# Designing a nanobody against a Devosia VapC ribonuclease

The target is a VapC toxin family PIN domain ribonuclease from Devosia.

Target sequence: MILADTSAWINHWRTPNLRFARMLANQQIVMHPFVVGELATGSLKERHKTLLGLRRMYTLRPVAHDDVLDLMEARGLFSRGVGYMDLHLLAAALANPPVRIMTDDRRFGLVVGEFGLLA

Starting nanobody, numbered sequentially along the chain: QVQLQESGGGLVQAGGSLRLSCAASGGTSNILLMGWFRQAPGKEREFVAASLPYFGFTYYADSVRGRFTISRDNAKNTVYLEMNSLKPEDTAVYYCAAEDLDSESDASLEDLSFWGQGTQVTVSS

Here is the predicted structure of the unmutated complex.
């Protein structure tokens, strides 16, 4: 099971990736509510249908805000060029083994890789 | 094995419109990507447009964006290409292509597994 971040979704909308498309069709991609939120701020083709489809995916529960902050301090994840939303995705994957993260963001990819969770 | 049949090609004046169709048959329950490529005389085959069956994934070459529209009828395993504001540069053999879920290839659009015979589109000046 793979959690794709916003960058992976946007990149696939720009340039087709047959591997990502195959994983989607085989229900191997899991969702996070904050990824839906970030995608929804953009220009979505067939917006209503797309959002309905995204919200129907198997969706991980967000980790509590304070637990994400605790993770950040305990593992030194500040000043690394990753955002709060990125750390929410990392925390959600850590709470749901064996979920791994797919990202096209270089800095987030390095952080995810340190946890052995890079897809 | 998936078989692809194009239709709708022909001769049209510059500024005109055409609609191409491609119907898939044989083993069609697992078709993932369907799309269009074209090849002008003396040139390499180039990507035109592609569609996936979900999330509004449609893709266009820069040369046709805004003029061509791909649409897909998943129930009929058929893809359409609406070509508007046609230019002489659009003159080519247009090929339908597809990829299914059973392929182990993570290849780019250049190496799709299934191809049609092609349909000629000629745009006169």
């Amino acid at each position: 099971m793979i959690l794709a971040d916003t960058s992976a979704w946007i990149n696939h909308w720009r340039t087709p990736n047959l591997r990502f498309a195959r994983m989607l069709a085989n229900q191997q991609i899991v969702m996070h509510p904050f990824v839906v939120g970030e995608l929804a701020t953009g220009s979505l083709k067939e917006r209503h249908k797309t959002l309905l489809g995204l919200r129907r995916m198997y969706t991980l529960r967000p980790v509590a805000h304070d637990d994400v902050l605790d993770l950040m301090e305990a593992r030194g994840l500040f000043s690394r060029g990753v955002g709060y939303m990125d750390l929410h995705l990392l925390a959600a994957a850590l709470a749901n083994p064996p979920v791994r993260i797919m990202t096209d963001d270089r800095r987030f990819g390095l952080v995810v890789g340190e946890f052995g969770l890079l897809a | 094995q998936v078989q692809l049949q194009e239709s709708g090609g022909g001769l049209v004046q510059a500024g005109g419109s055409l609609r191409l169709s491609c119907a898939a048959s044989g083993g069609t329950s697992n078709i993932l990507l369907m799309g269009w490529f074209r090849q002008a005389p003396g040139k390499e085959r180039e990507f035109v447009a592609a569609s996936l069956p979900y999330f509004g994934f449609t893709y266009y070459a820069d040369s046709v964006r805004g003029r061509f529209t791909i649409s897909r009828d998943n129930a009929k395993n058929t893809v359409y290409l609406e070509m508007n504001s046609l230019k002489p540069e659009d003159t080519a053999v247009y090929y339908c292509a597809a990829e299914d879920l059973d392929s182990e290839s993570d290849a780019s659009l250049e190496d799709l597994s299934f191809w049609g015979q092609g349909t000629q589109v000629t745009v006169s000046s």

All structures and effects on binding described here are computed predictions, untested by experiment.

## Step 1: L32V and F57Y

Do L32V and F57Y leave binding intact? No, they are predicted to impair it severely.

In the starting binder, Leu32 of CDR1 rests on the target's Ala21 and Arg22, while Phe57 of CDR2 nestles among Trp9, His12, Trp13 and Leu24. The variant cannot be placed reliably on the target. Valine has less reach, and tyrosine brings a hydroxyl into largely nonpolar surroundings, so either could be responsible.

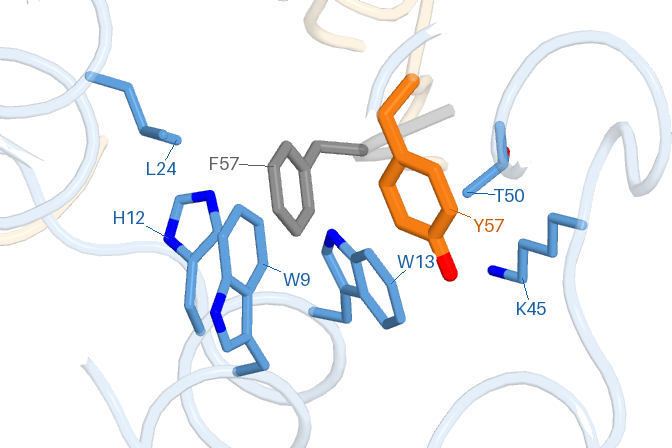
F57Y beside the target's Trp9, His12, Trp13 and Leu24, with the old side chain gray, the new one orange and target residues blue. Throughout, dashed lines are the polar contacts of just the one model drawn; the text follows the consensus of the predictions, so the two can differ.

## Step 2: E99F and S105P

Should E99F with S105P be avoided? Yes, predicted binding drops sharply.

In CDR3, Glu99 only grazes the target's Leu18 and Arg22, while the backbone of Ser105 hydrogen-bonds to Arg22. No dependable binding arrangement emerges for the variant. Proline may distort the loop that holds this arginine, and phenylalanine removes a negative charge near it.

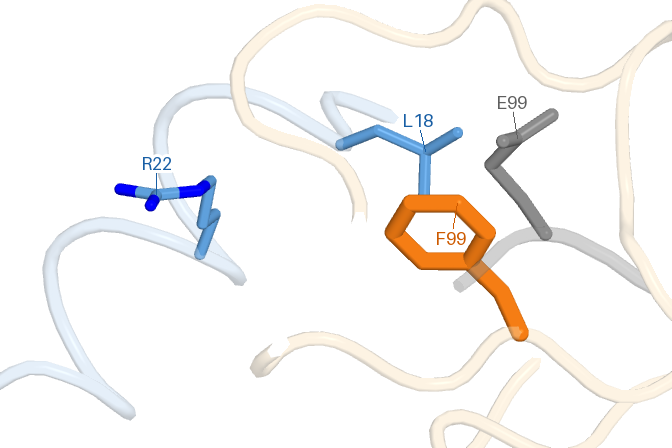
E99F near the target's Leu18 and Arg22.

## Step 3: Y54L and Y59K

Are Y54L and Y59K expected to increase affinity? No, a large decrease is expected.

The binder's Tyr54 hydrogen-bonds to the backbone of target Ala21 and leans on Leu24 and Ala25. Its Tyr59 bonds to the backbone of target His12 and lies along Trp13 through Pro16. Without these CDR2 tyrosines, the model finds no convincing complex. Leucine cannot make the side-chain bond, and lysine probably substitutes poorly for a flat ring.

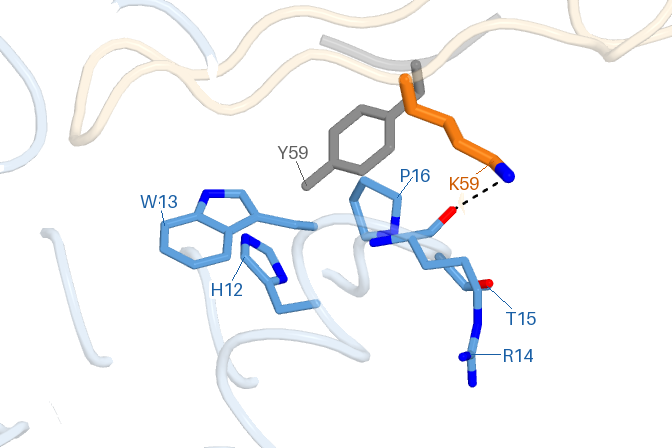
Y59K alongside the target's His12 through Pro16.

## Step 4: F55E and Y59H

Imagine the current lead, still the starting design, with only F55E and Y59H. How would its affinity compare? It is predicted to be far lower.

The binder's Phe55 sits against the target's Trp9, Leu24, Gly53, Leu54 and Met57, with a backbone hydrogen bond to Trp13. The variant's placement is too uncertain to describe new contacts. Burying glutamate in this oily patch is probably costly, and histidine at binder position 59 may fall short of the backbone that tyrosine reaches.

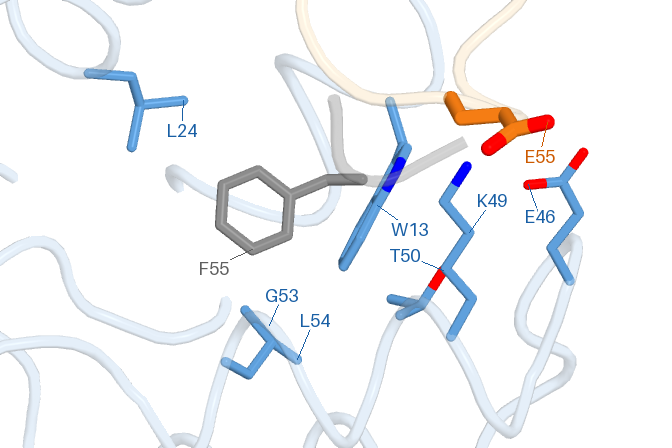
F55E, overlaid on the earlier design's pose, near the target's Trp13, Leu24, Gly53 and Leu54.

## Step 5: Y59N and A107I

What happens to affinity when Y59N and A107I are introduced? In the prediction, it falls steeply.

Again, no reliable complex forms. Asparagine lacks the ring that the binder's Tyr59 lays along target Trp13 through Pro16, and isoleucine adds bulk where CDR3's Ala107 just brushes target Leu18. Every Tyr59 replacement so far fares badly, which suggests the tyrosine matters, although none is tested alone.

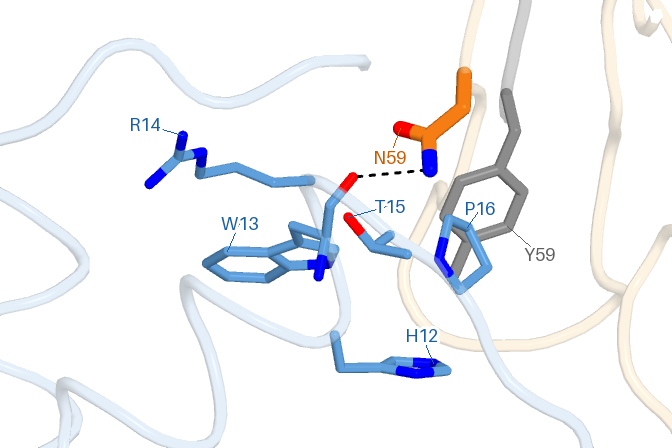
Y59N next to the target's His12 through Pro16.

## Step 6: L32F, L101F and D111E

What is the binding verdict on L32F, L101F and D111E? Unfavorable: weaker binding is predicted.

The binder's Phe32 keeps leucine's contacts with target Ala21 and Arg22 and adds Leu18 and Ala25. At CDR3 position 101, phenylalanine stays on target Ala25 but trades Arg22 for Asn26. Neither acidic residue at binder position 111 steadily touches the target.

Elsewhere, the binder's Tyr54 and Phe55 lose their hydrogen bonds, while Tyr59 gains one to target His12. The rings may unsettle CDR2 in this setting, though D111E cannot be ruled out.

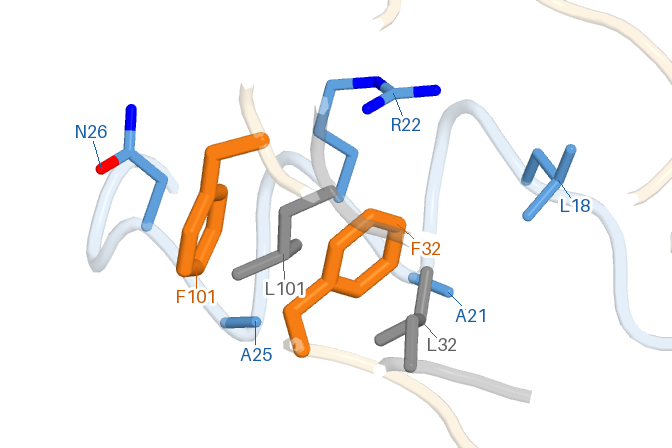
L32F and L101F with the target's Leu18, Ala21, Arg22, Ala25 and Asn26.

## Step 7: F55T, G56L and L109F

Do F55T, G56L and L109F leave binding intact? Yes, and they are predicted to improve it, so this variant becomes the current lead.

The binder shifts on the target. Its Thr55 gives up phenylalanine's extensive packing and only skims target Leu24 and Ala25. Next door, where glycine made little contact, Leu56 lies against the target's Lys49, Leu52, Gly53 and Arg56. In CDR3, Phe109 extends leucine's contact with target Pro16 to Asn17 and Leu18.

The binder's Leu52 and Pro53 also gain packing, while Leu32 and Leu33 lose theirs. The new nonpolar contacts plausibly outweigh the losses, but no single replacement can take the credit.

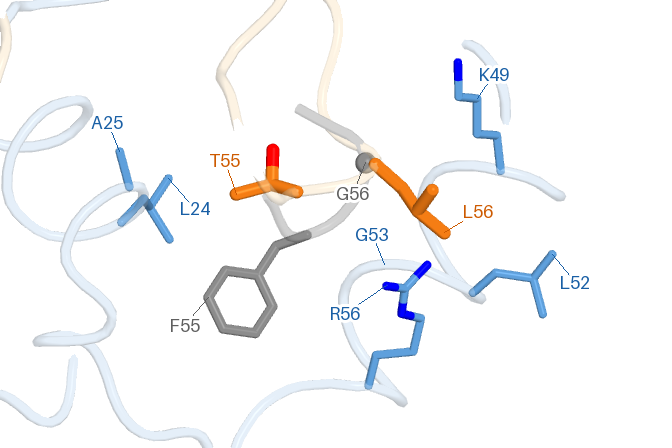
F55T and G56L, with the old binder overlaid on the new pose, near the target's Leu24, Ala25, Lys49, Leu52, Gly53 and Arg56.

## Step 8: L52S and D100E

Should L52S with D100E be avoided? Yes, modeled binding drops.

The binder's Leu52 covers the target's Ala21, Leu24 and Ala25, whereas the small, polar serine makes no lasting contact. Binder position 100 remains at the fringe of target Arg22 with either acid. Uncovering the nonpolar patch is the likelier cause, even though the binder's Leu32 and Tyr54 regain some packing nearby.

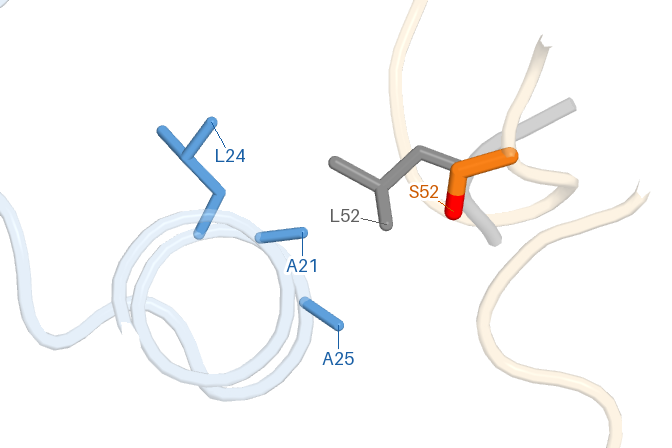
L52S facing the target's Ala21, Leu24 and Ala25.

## Step 9: L101F and S103F

Are L101F and S103F expected to increase affinity? No, a large decrease is expected.

In the current lead, Leu101 lies against target Arg22, and its backbone bonds to Arg22 and Asn26. Phe101 keeps only the bond to Arg22 and packs against Ala25 instead. The binder's Phe103 retains serine's backbone bond to Arg22 and adds contact with target Leu18.

The binder also shifts, and its Leu52 and Pro53 leave target Ala25. Two rings so close together may be more than this loop can accommodate.

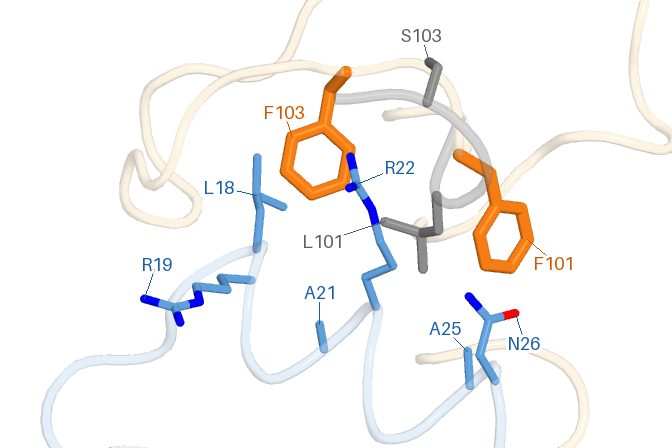
L101F and S103F beside the target's Leu18, Arg22, Ala25 and Asn26.

## Step 10: I31T and L101I

Imagine the current lead with only I31T and L101I. How would its affinity compare? It is predicted to be lower.

In CDR1, Thr31 loses isoleucine's light touch on the target's Ala25 and Asn26. The binder's Ile101 keeps the backbone bond to Asn26 and packs against Ala25, but lets go of Arg22. That arginine gains a salt bridge from binder Glu99 and hydrogen bonds from Ser103 and Ser105, so the contacts do not clearly explain the decline.

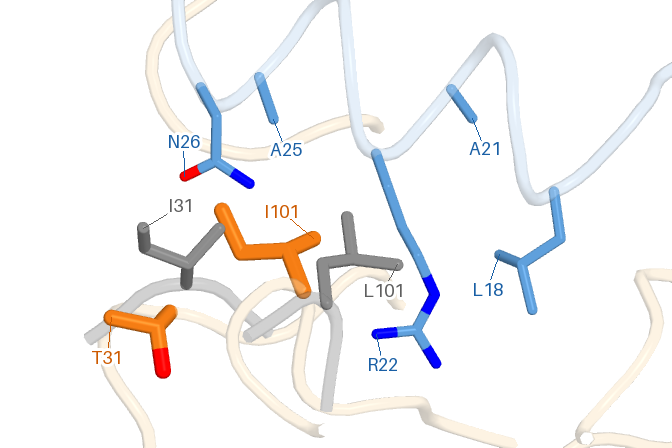
L101I and I31T near the target's Arg22, Ala25 and Asn26.

## Step 11: I31V and S103G

What happens to affinity when I31V and S103G are introduced? Predicted affinity holds about steady, and the current lead is kept.

The binder's Val31 settles against target Ala25, which isoleucine only brushes. Gly103 preserves serine's hydrogen bond to target Arg22. Because that bond comes from the backbone, the serine side chain appears dispensable.

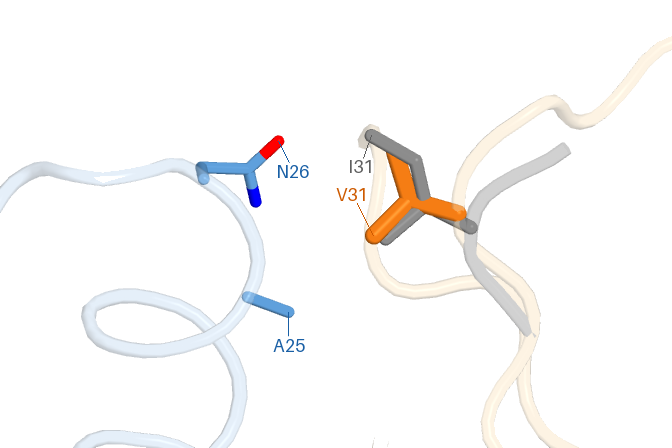
I31V next to the target's Ala25 and Asn26.

## Step 12: P53I and S108G

What is the binding verdict on P53I and S108G? Favorable: stronger binding is predicted, and both replacements enter the current lead.

The binder's Ile53 loses proline's contact with target Ala25. Gly108 lightly touches the target's Pro16, Asn17 and Leu18, where serine grazes only Leu18. Elsewhere, binder Leu32 returns to target Ala21 and Arg22, Tyr54 takes over from Leu52 on target Ala25, and Leu101 loses its backbone bond to Arg22.

These exchanges offer no clear explanation. Removing proline and adding glycine both free the backbone, which may let the loops settle better.

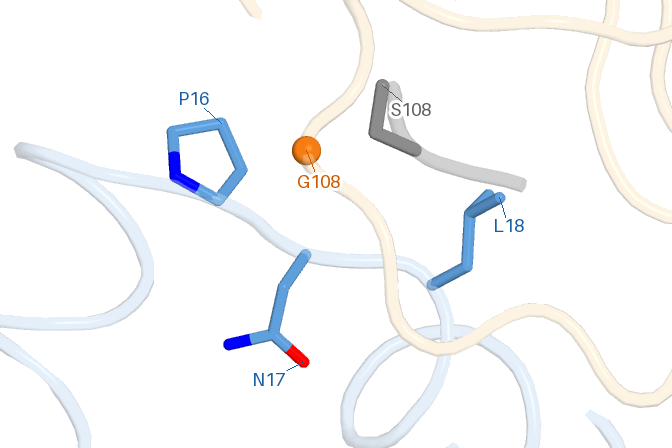
S108G beside the target's Pro16, Asn17 and Leu18.

## Step 13: L32F and L101F

Do L32F and L101F leave binding intact? Yes, they are predicted to strengthen it, and both are carried forward.

The binder's Phe32 broadens leucine's contact with target Ala21 and Arg22 to include Leu18 and Ala25. Phe101 packs against the target's Arg22, Ala25 and Asn26, which leucine now only skims. Binder Arg65 also gains a salt bridge to target Glu46, while Thr58 and Tyr60 lose hydrogen bonds in that region.

The rings probably cover this helix face more fully. The same pair accompanies a predicted loss in step 6, so its value seems to depend on the intervening replacements, the absence of D111E, or both.

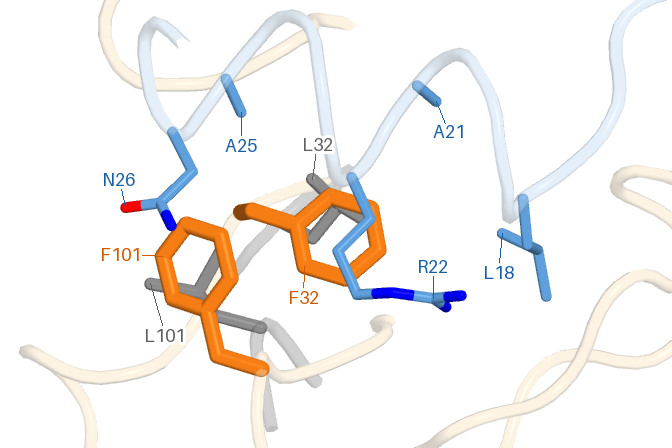
L32F and L101F along the target's Leu18, Ala21, Arg22, Ala25 and Asn26.

## Step 14: L33Q and F109T

Should L33Q with F109T be avoided? Yes, predicted binding falls drastically.

The binder's Phe109 spans the target's Pro16, Asn17, Leu18 and Ala21, while Leu33 of CDR1 is at the edge of Leu18. The variant yields no trustworthy complex. Threonine is probably too small to cover this patch, and glutamine may add an unwelcome polar group beside it.

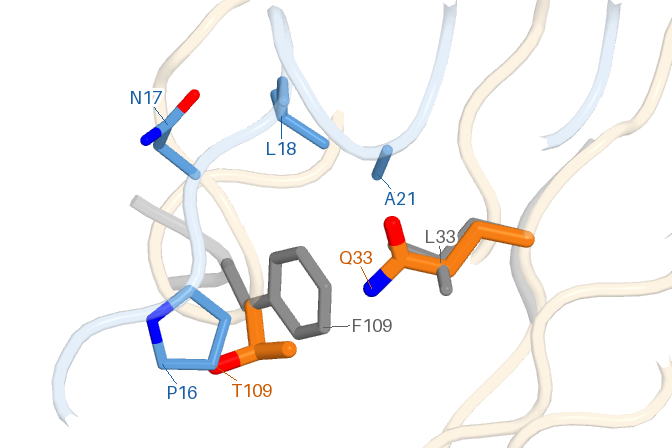
F109T and L33Q, overlaid on the earlier design's pose, near the target's Pro16, Asn17, Leu18 and Ala21.

## Step 15: F57I and E104Y

Are F57I and E104Y expected to increase affinity? No, a steep decrease is expected, and the current lead stays.

The binder's Phe57 sits among the target's Trp9, Trp13, Leu24, Thr50, Gly53 and Leu54. Isoleucine reaches only Trp9 and Leu24. Binder Tyr104 packs against and hydrogen-bonds to target Arg22, which glutamate hardly touches. Binder Thr58 and Tyr60 regain hydrogen bonds as Arg65 loses its salt bridge. The underfilled pocket seems the likeliest cause, though the lost negative charge may contribute.

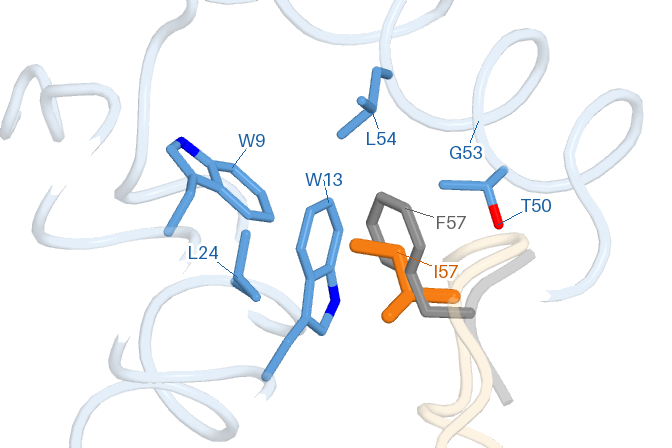
F57I among the target's Trp9, Trp13, Leu24, Thr50, Gly53 and Leu54.

## The resulting design

The best design comes from step 13 and carries L32F, P53I, F55T, G56L, L101F, S108G and L109F. It is predicted to bind far better than the starting nanobody, with a confidently modeled interface.

Final sequence: QVQLQESGGGLVQAGGSLRLSCAASGGTSNIFLMGWFRQAPGKEREFVAASLIYTLFTYYADSVRGRFTISRDNAKNTVYLEMNSLKPEDTAVYYCAAEDFDSESDAGFEDLSFWGQGTQVTVSS

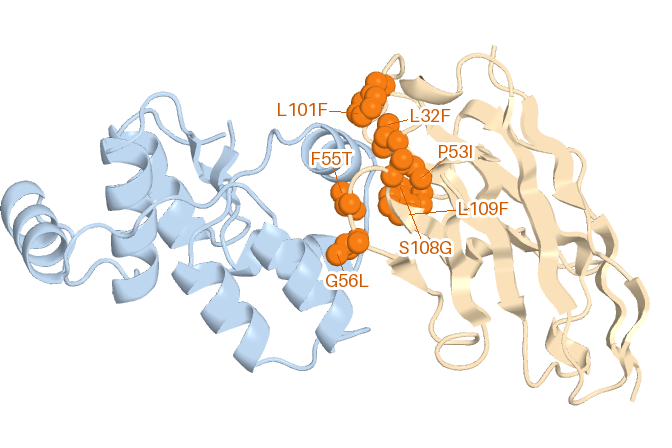
The final complex, with the target pale blue, the binder pale orange and side chains that differ from the start as orange spheres.

## What this target wants from a binder

The predictions favor broad nonpolar coverage of the target's helices. In CDR2, that means Phe57 in the pocket by target Trp9 and Trp13, Leu56 against the helix bearing Gly53, and Leu52 over Ala21, Leu24 and Ala25. The binder's Phe32, Phe101 and Phe109 together cover the target's surface from Pro16 to Asn26.

Polar contacts complete the modeled fit. Binder Tyr59 bonds to target His12 while lying against Trp13 and Pro16. CDR3 holds target Arg22 through the backbones of Ser103 and Ser105 and a salt bridge from Asp106. The framework's Asp62 and Arg65 pair with target Lys45 and Glu46, respectively.

The predictions argue against replacing the binder's Tyr59 or Phe57, putting small polar residues at 52 or 109, placing glutamate at 55 or proline at 105, and combining rings at 101 and 103. Each warning rests on replacements made in combination, and the benefit of rings at 32 and 101 appears to depend on the rest of the binder.